# Nanobody replacements at a Megasphaera histidine kinase surface

The nanobody covered a patch of a Megasphaera histidine kinase where strands and loops met a helix near the end of the chain. The sequence used may be just one domain of the protein.

Target: MNTKAEKFKAYIDKVDPKAFTVNEMKDDERHSVAFQSGIEVKGQRLPFLVLIDDSIYVMLRIFVATGVVNDGNKAAIYDFINQGNKEYKVFKFYISDNGDIVLDICLPATDDAFDPQLVDAMIRQVAYPYLNDNLTSILEKV

Starting binder: DVQLQASGGGSVQAGGSLRLSCVASQNISSFLVMGWYRQVPGSQRERVALIYDDKTKYAGSVEGRFTISRDNAKNSIYLQMNNLKPEDSAVYYCRAVNGRVYWGQGTQVTVSS

Predicted starting complex, target first:
Amino acid sequence: MNTKAEKFKAYIDKVDPKAFTVNEMKDDERHSVAFQSGIEVKGQRLPFLVLIDDSIYVMLRIFVATGVVNDGNKAAIYDFINQGNKEYKVFKFYISDNGDIVLDICLPATDDAFDPQLVDAMIRQVAYPYLNDNLTSILEKV
Amino acid sequence: DVQLQASGGGSVQAGGSLRLSCVASQNISSFLVMGWYRQVPGSQRERVALIYDDKTKYAGSVEGRFTISRDNAKNSIYLQMNNLKPEDSAVYYCRAVNGRVYWGQGTQVTVSS
């Protein structure tokens, strides 16, 4: 397990050991570890990952909706998520090739600079309030 | 895993009324957006009505004549269609959204002159 993933695992084992399912990606070039969980928003559980590898990037990935984007709705969805990208410094809000609406938050950190509490803060203080205010507006455009 | 069953279609004279029902196999409080769509052969499905939070939206062609409602206790949404016109003839589909999109089977509405 890479150094940042070990730090994050030690953090979650201390504060909430059942919060994540941990998956080490065997034979991956960057020794990736996926921490799988969900975010409860307006009675919906949105799938959520913390992706940690050997790079200086820690990626928080939220699947806002899966398989929902098509030619008929993508223009309205692009306009809405573009406003989110403009408003929030850390957002990479996009539509995947599979038609998923995905909200990524990237935290650059070296091994020594990595703070697992910052991951928690991005989820609880940035992603959750945004989604709580905006999820229904996104889904009505689907 | 989610089943939506639409019913209440039929044949009616112009000016008449119909009420469509859509029953979900799971608690509809888990769907943030629900609605009714319609389709005539050879055309794309068009949005007729949406219900989400405490809001409703309607296509301009049906506003004032159609009313969408939700009854969480019965796991159902409804479409009350009044003053029906021949151009309202279509297959009507209910739809629910909770991070994925679920469609019901259609129910045929036929309005004769």

Every structure and outcome here was a computed prediction rather than a bench measurement. Numbering ran sequentially along each chain, not by an antibody scheme. Each variant was built on the best binder so far, called the parent sequence, and compared with it.

## V101->I

Binder V101, in CDR3, packed against target V68. With V101->I in place, predicted binding was stronger, and the replacement was kept. Isoleucine touched target V142 as well as V68, so its extra carbon probably helped bridge the two. Binder framework residue R47 also gained a hydrogen bond to the target V142 backbone.

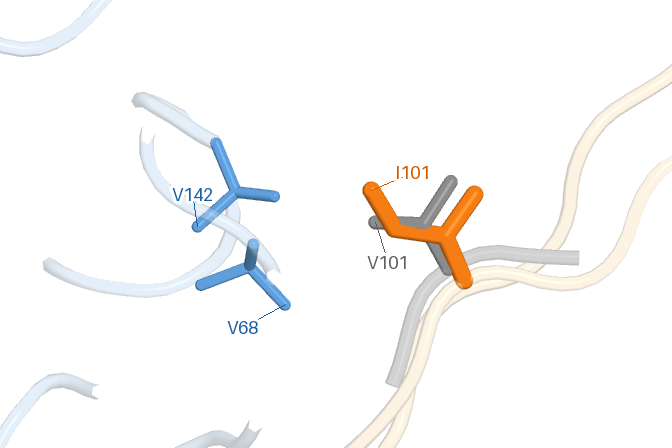
V101->I beside target V68 and V142, with the old side chain gray, the new one orange and target residues blue. Here and below, any dashes link polar atoms that lie close in one sampled model; some don't hold up in repeat predictions, and the text doesn't count them.

## L32->I

Binder L32, in CDR1, lay against target K42, Q44, L135 and L139. The complex bearing L32->I was predicted to be about as tight as before, and the parent sequence stood. Isoleucine traded target K42 for T136, apparently an even exchange between equally sized hydrophobic side chains.

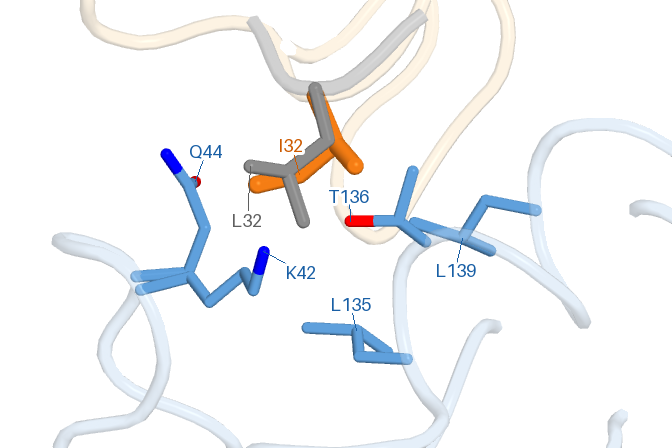
L32->I among target K42, Q44, L135, T136 and L139.

## L32->I, M34->L, K55->N and G99->Q

This variant combined L32->I with replacements at binder M34 (CDR1) and K55 (CDR2), which had no steady target contact, and G99 (CDR3), which hydrogen-bonded backbone to backbone with target T66. Predicted engagement was enhanced, and all four were carried forward.

Q99 kept that bond, added one to the target F63 backbone and lay against L46, P47 and A65. Binder I32 touched target Q44, T136 and L139, while L34 and N55 stayed uninvolved. Filling the space beside glycine plausibly helped, though that replacement was not isolated.

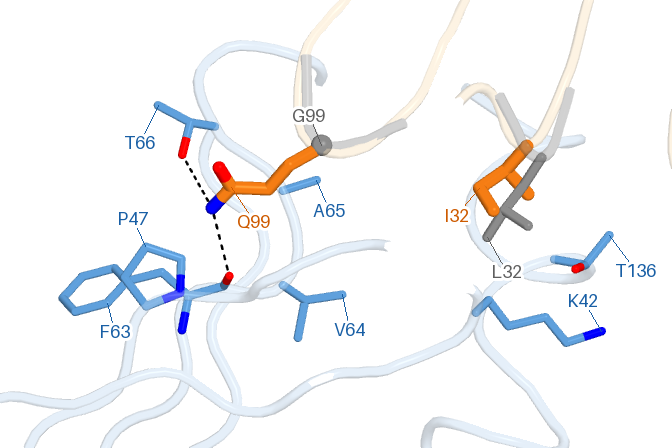
G99->Q and L32->I with target K42, P47, F63 to T66, and T136.

## S30->T and V33->I

In CDR1, the binder S30 backbone hydrogen-bonded to target Q44, and V33 rested on target L139 and E140. The binder with both replacements was predicted to underperform the parent sequence. T30 and I33 kept the same partners, so the contacts did not explain the decline.

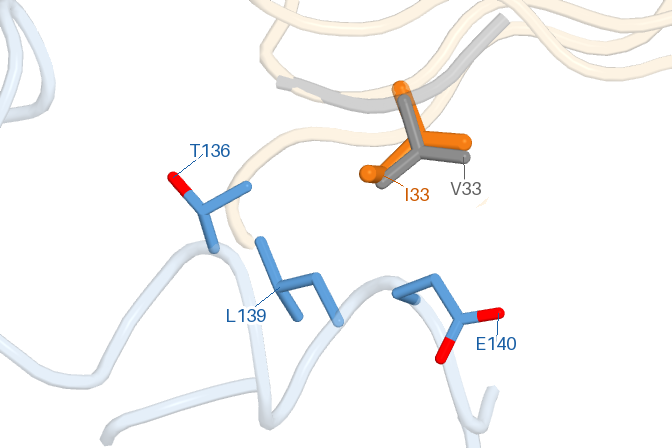
V33->I near target T136, L139 and E140.

## R95->Q

Binder R95, in CDR3, hydrogen-bonded to the backbone of target V142. With R95->Q, modelled binding was far weaker. Glutamine only grazed V142, and a new bond to that backbone from binder Y37 did not compensate. Since V142 ended the modelled chain, arginine's reach and positive charge may have suited the terminal carboxylate.

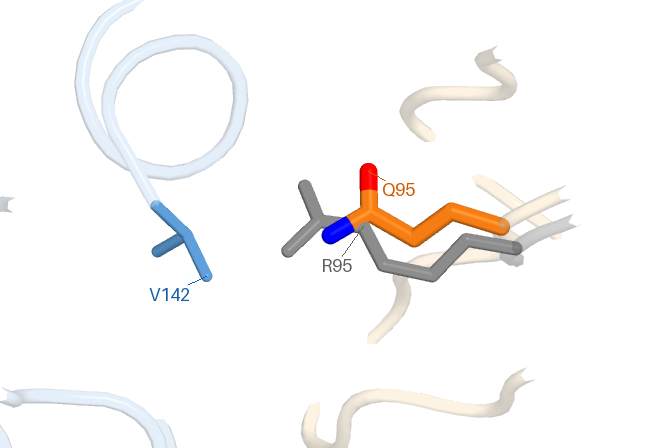
R95->Q next to target V142.

## Y52->I and N98->D

Binder Y52 (CDR2) lay on target T136 and E140, and N98 (CDR3) on target Q44. The complex bearing both replacements was predicted to be much looser. I52 retained only E140, D98 merely brushed target Q44 and L139, and binder V33 lost its contact with E140. Reduced packing and an added negative charge could each have contributed.

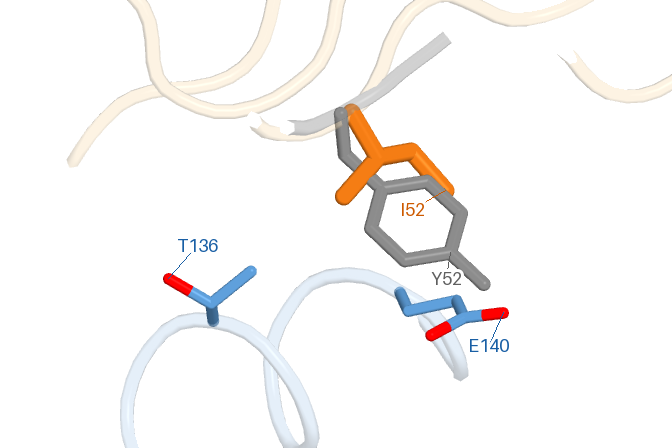
Y52->I beside target T136 and E140.

## I32->Y, V33->M, N98->L and R100->N

Binder I32 and V33 together covered target Q44, T136, L139 and E140, while CDR3 residues N98 and R100 touched target Q44 and T66, respectively. When the binder took on all four replacements, expected engagement was severely impaired. No reliable pose emerged, so crowding by the larger CDR1 side chains remained a guess.

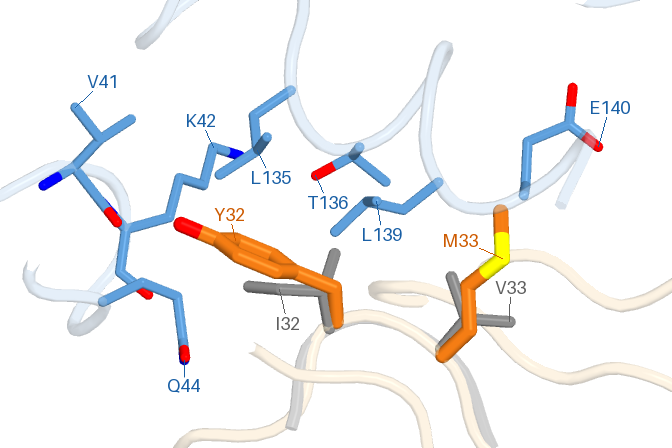
I32->Y and V33->M laid onto the earlier design's pose, near target K42, Q44, L135, T136, L139 and E140.

## I32->V

Binder I32 spanned target Q44, T136 and L139. The binder with I32->V was predicted to fall short of the parent sequence. Valine held the helix residues but lost Q44, suggesting that it was too short to reach across to the strand.

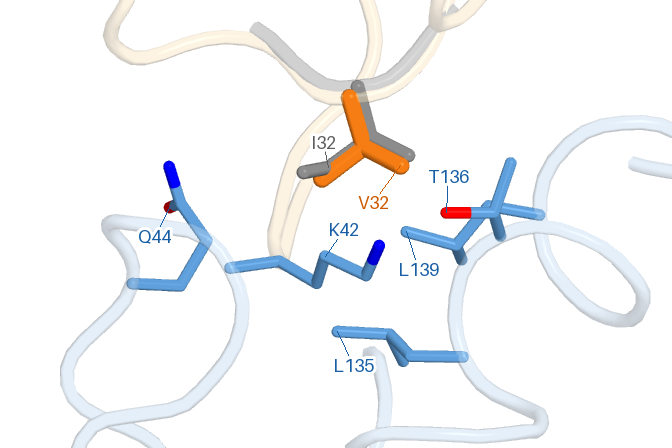
I32->V among target K42, Q44, L135, T136 and L139.

## I32->A, V33->A, Q99->G and I101->L

Binder I32 and V33 met the target helix, Q99 lay along the target strands, and I101 touched target V68 and V142. With these replacements, computed binding was far weaker. The binder could not be placed with confidence. Trimming three interface side chains probably removed too much packing, but individual effects were unresolved.

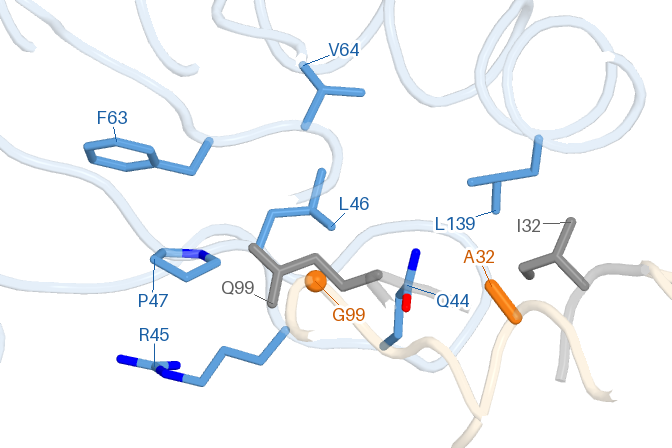
Q99->G and I32->A with target Q44 to P47, F63, V64 and L139.

## Q99->R

Binder Q99 touched target L46, P47 and A65 and bonded to the F63 and T66 backbones. The complex bearing Q99->R was predicted to be tighter, and arginine entered the parent sequence. It kept those bonds, packed against target L46, P47 and F63, and added a hydrogen bond to T66. Its long stem and branched, hydrogen-donating tip seemed to serve both the nonpolar and polar parts of this site.

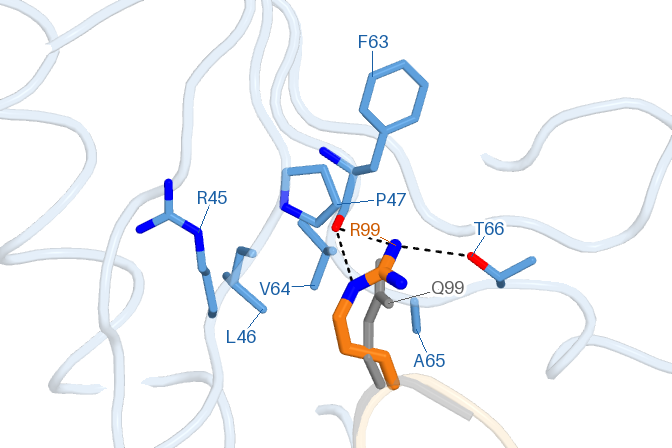
Q99->R against target R45 to P47 and F63 to T66.

## Y52->E

Binder Y52 rested against target T136 and E140. On taking Y52->E, the binder's predicted engagement was impaired. Glutamate touched both residues but put a negative charge close to E140, making repulsion a likely cause. Binder V33 also lost its packing against target E140, as did R99 against target F63.

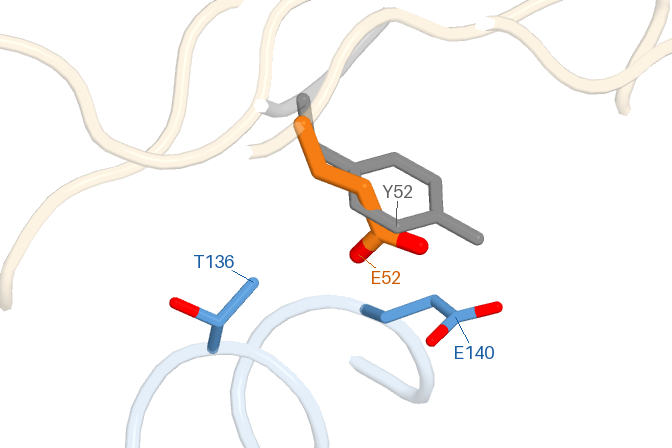
Y52->E near target T136 and E140.

## I32->T, D53->A, R99->I and I101->L

Binder D53, in CDR2, formed a salt bridge with target K42. Binder I32 bridged the target's helix and strand, R99 bonded to target F63 and T66, and I101 met target V68 and V142. This variant was predicted to underperform the parent sequence by a wide margin. Without a dependable pose, the loss could not be traced to any one replacement.

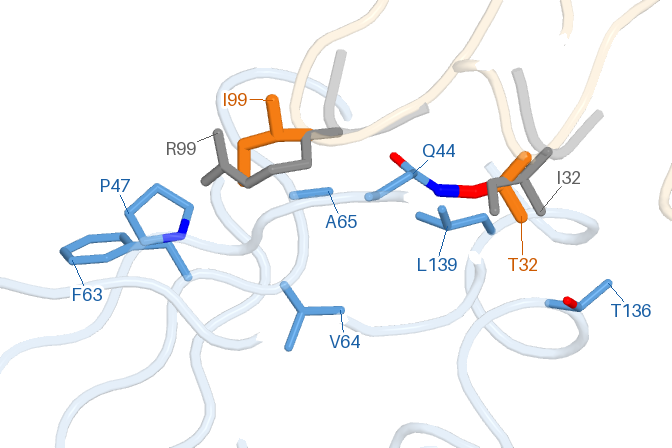
R99->I and I32->T with target Q44, P47, F63 to A65, T136 and L139.

## F31->I, I32->V, L50->S and R99->Y

Binder F31 (CDR1) grazed target Q44 and L50 (CDR2) grazed target E140, while I32 and R99 held the contacts just described. With all four replaced, predicted binding was about the same, and the parent sequence stayed.

I31 and S50 made no steady contact, and V32 lost target Q44. Y99 spread over target P47 and F63 to T66, its backbone bonding to Q44 and T66. Binder R95 and V97 gained packing against target V142, while S30 lost its bond to target Q44. The broad aromatic contact may have offset the cost of valine seen earlier.

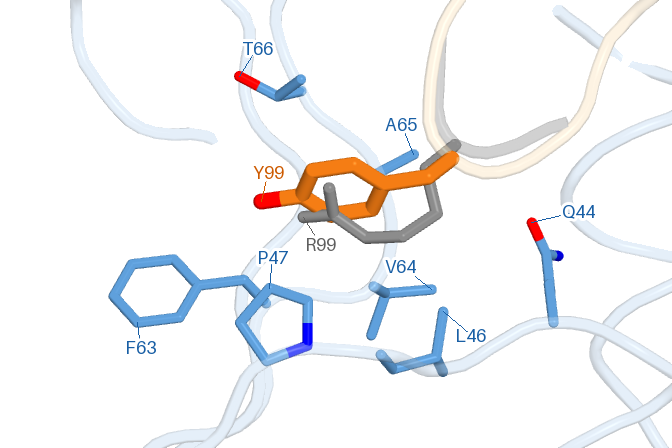
R99->Y against target Q44, L46, P47 and F63 to T66.

## I32->Y and V97->Y

Binder I32 and CDR3 residue V97 both pressed on target L139. The complex bearing both tyrosines was predicted to be far looser, and it had no trustworthy pose. Two large rings may have overfilled the space around L139.

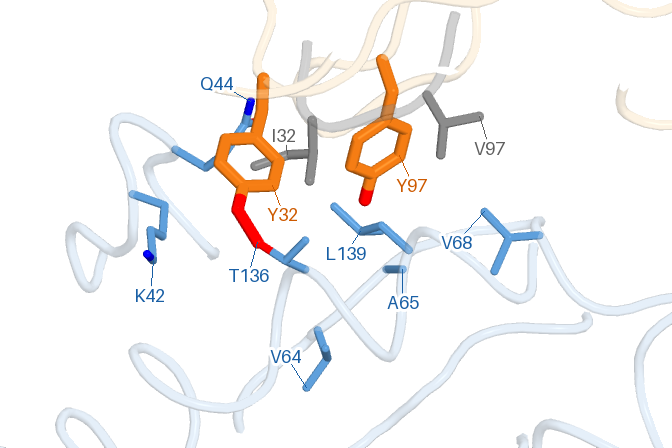
I32->Y and V97->Y near target K42, Q44, V64, A65, V68, T136 and L139.

## R99->K

Binder R99 lay on target L46, P47 and F63 and bonded to F63 and T66. With R99->K, engagement was expected to suffer. Lysine kept target L46 and the T66 backbone pairing and bonded to the target R45 backbone, but lost arginine's other contacts. Positive charge alone appeared insufficient.

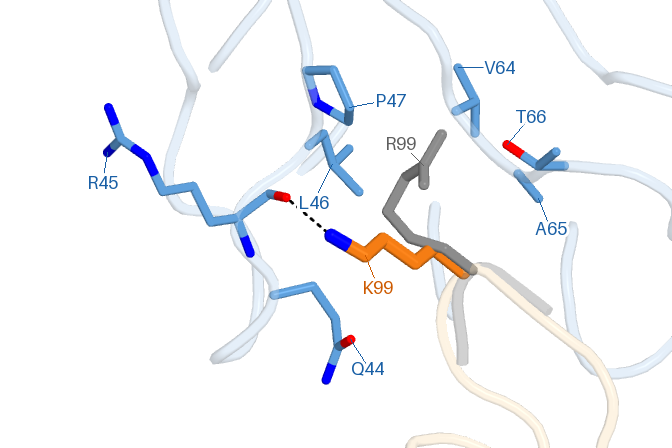
R99->K beside target Q44 to P47 and V64 to T66.

## R99->L

The same arginine, with its bonds to target F63 and T66, was replaced by leucine. This binder was predicted to underperform the parent sequence. Leucine touched target Q44 and L46 and kept the backbone pairing, while binder R100 lost contact with target T66. A shorter side chain unable to hydrogen-bond probably suited the site less well.

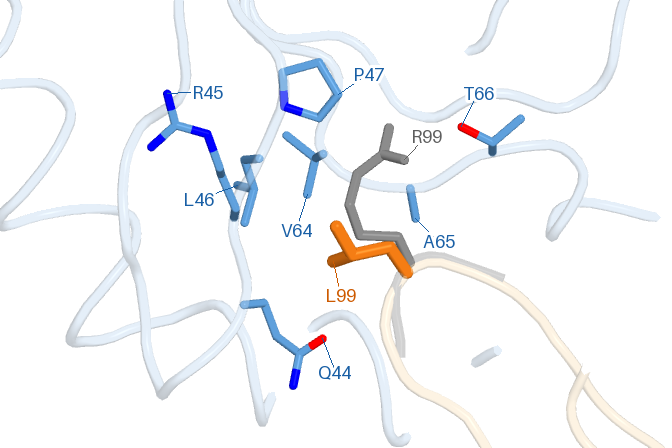
R99->L beside target Q44 to P47 and V64 to T66.

## S30->G and R95->N

Binder S30 bonded through its backbone to target Q44, and R95 reached the target V142 backbone. With both replacements, modelled binding was much weaker. G30 kept its bond, but N95 had no steady contact and binder R99 lost target F63. New bonds from binder Y37 and R47 to the target's chain end did not compensate. Given R95->Q, losing arginine was the likelier cause.

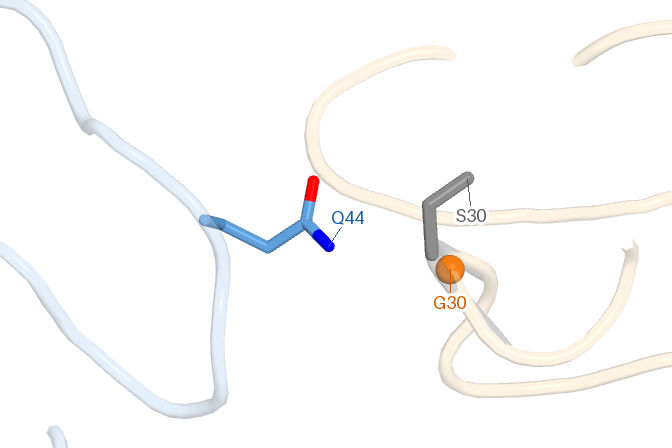
S30->G next to target Q44.

## Y52->S and N55->S

Binder Y52 lay on target T136 and E140, while N55 had no steady partner. The complex bearing both serines was predicted to be tighter, and both were kept. Each hydrogen-bonded to target E140, and binder D54 now packed against target T136. Small hydroxyl donors plausibly suited the carboxylate, although neither replacement was tested alone.

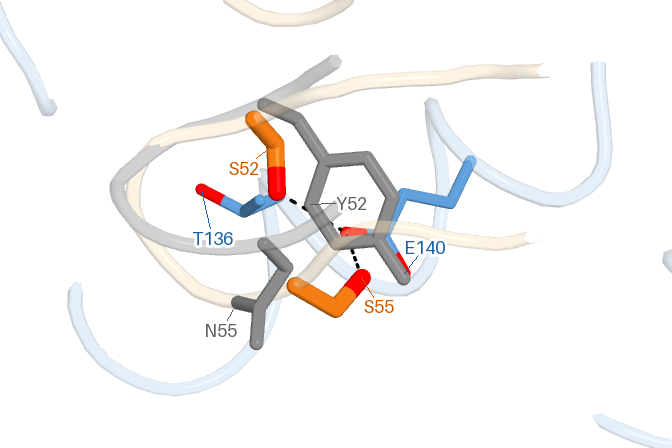
Y52->S and N55->S beside target T136 and E140.

## The final design and what the predictions favored

Best sequence overall: DVQLQASGGGSVQAGGSLRLSCVASQNISSFIVLGWYRQVPGSQRERVALISDDSTKYAGSVEGRFTISRDNAKNSIYLQMNNLKPEDSAVYYCRAVNRRIYWGQGTQVTVSS

This binder carried L32->I, M34->L, Y52->S, K55->S, G99->R and V101->I. It was predicted to bind far better than the starting design, with a confidently modelled interface.

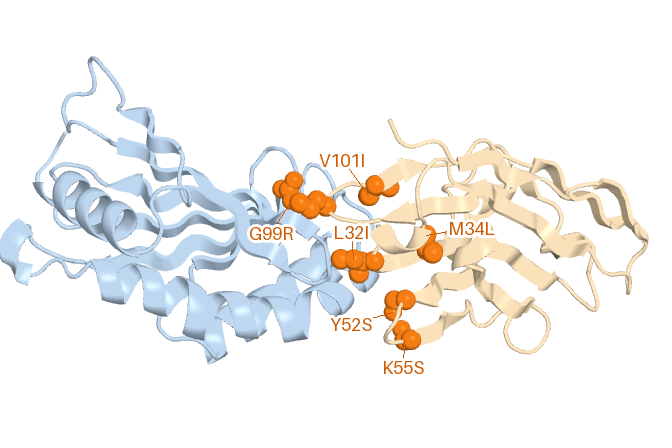
The final complex, with the target pale blue, the binder pale orange and side chains that differ from the start as orange spheres.

The predictions favored moderately sized hydrophobic side chains, with binder I32, V33 and V97 around target L139, and binder I101 between target V68 and V142. They favored arginine at binder position 95, reaching the target's chain end, and at 99, combining packing along the target strands with hydrogen bonds to F63 and T66. Around target E140 they favored hydrogen donors and positive charge: binder S52 and S55, a salt bridge from K57, and a bond from R47 to the E140 backbone.

On the binder, they disfavored shortening R95, placing an acid at 52, putting lysine or leucine at 99, and trimming I32 to valine on its own. Combinations that put tyrosine at 32 alongside other bulky replacements, or shrank several interface side chains together, were among the least favored.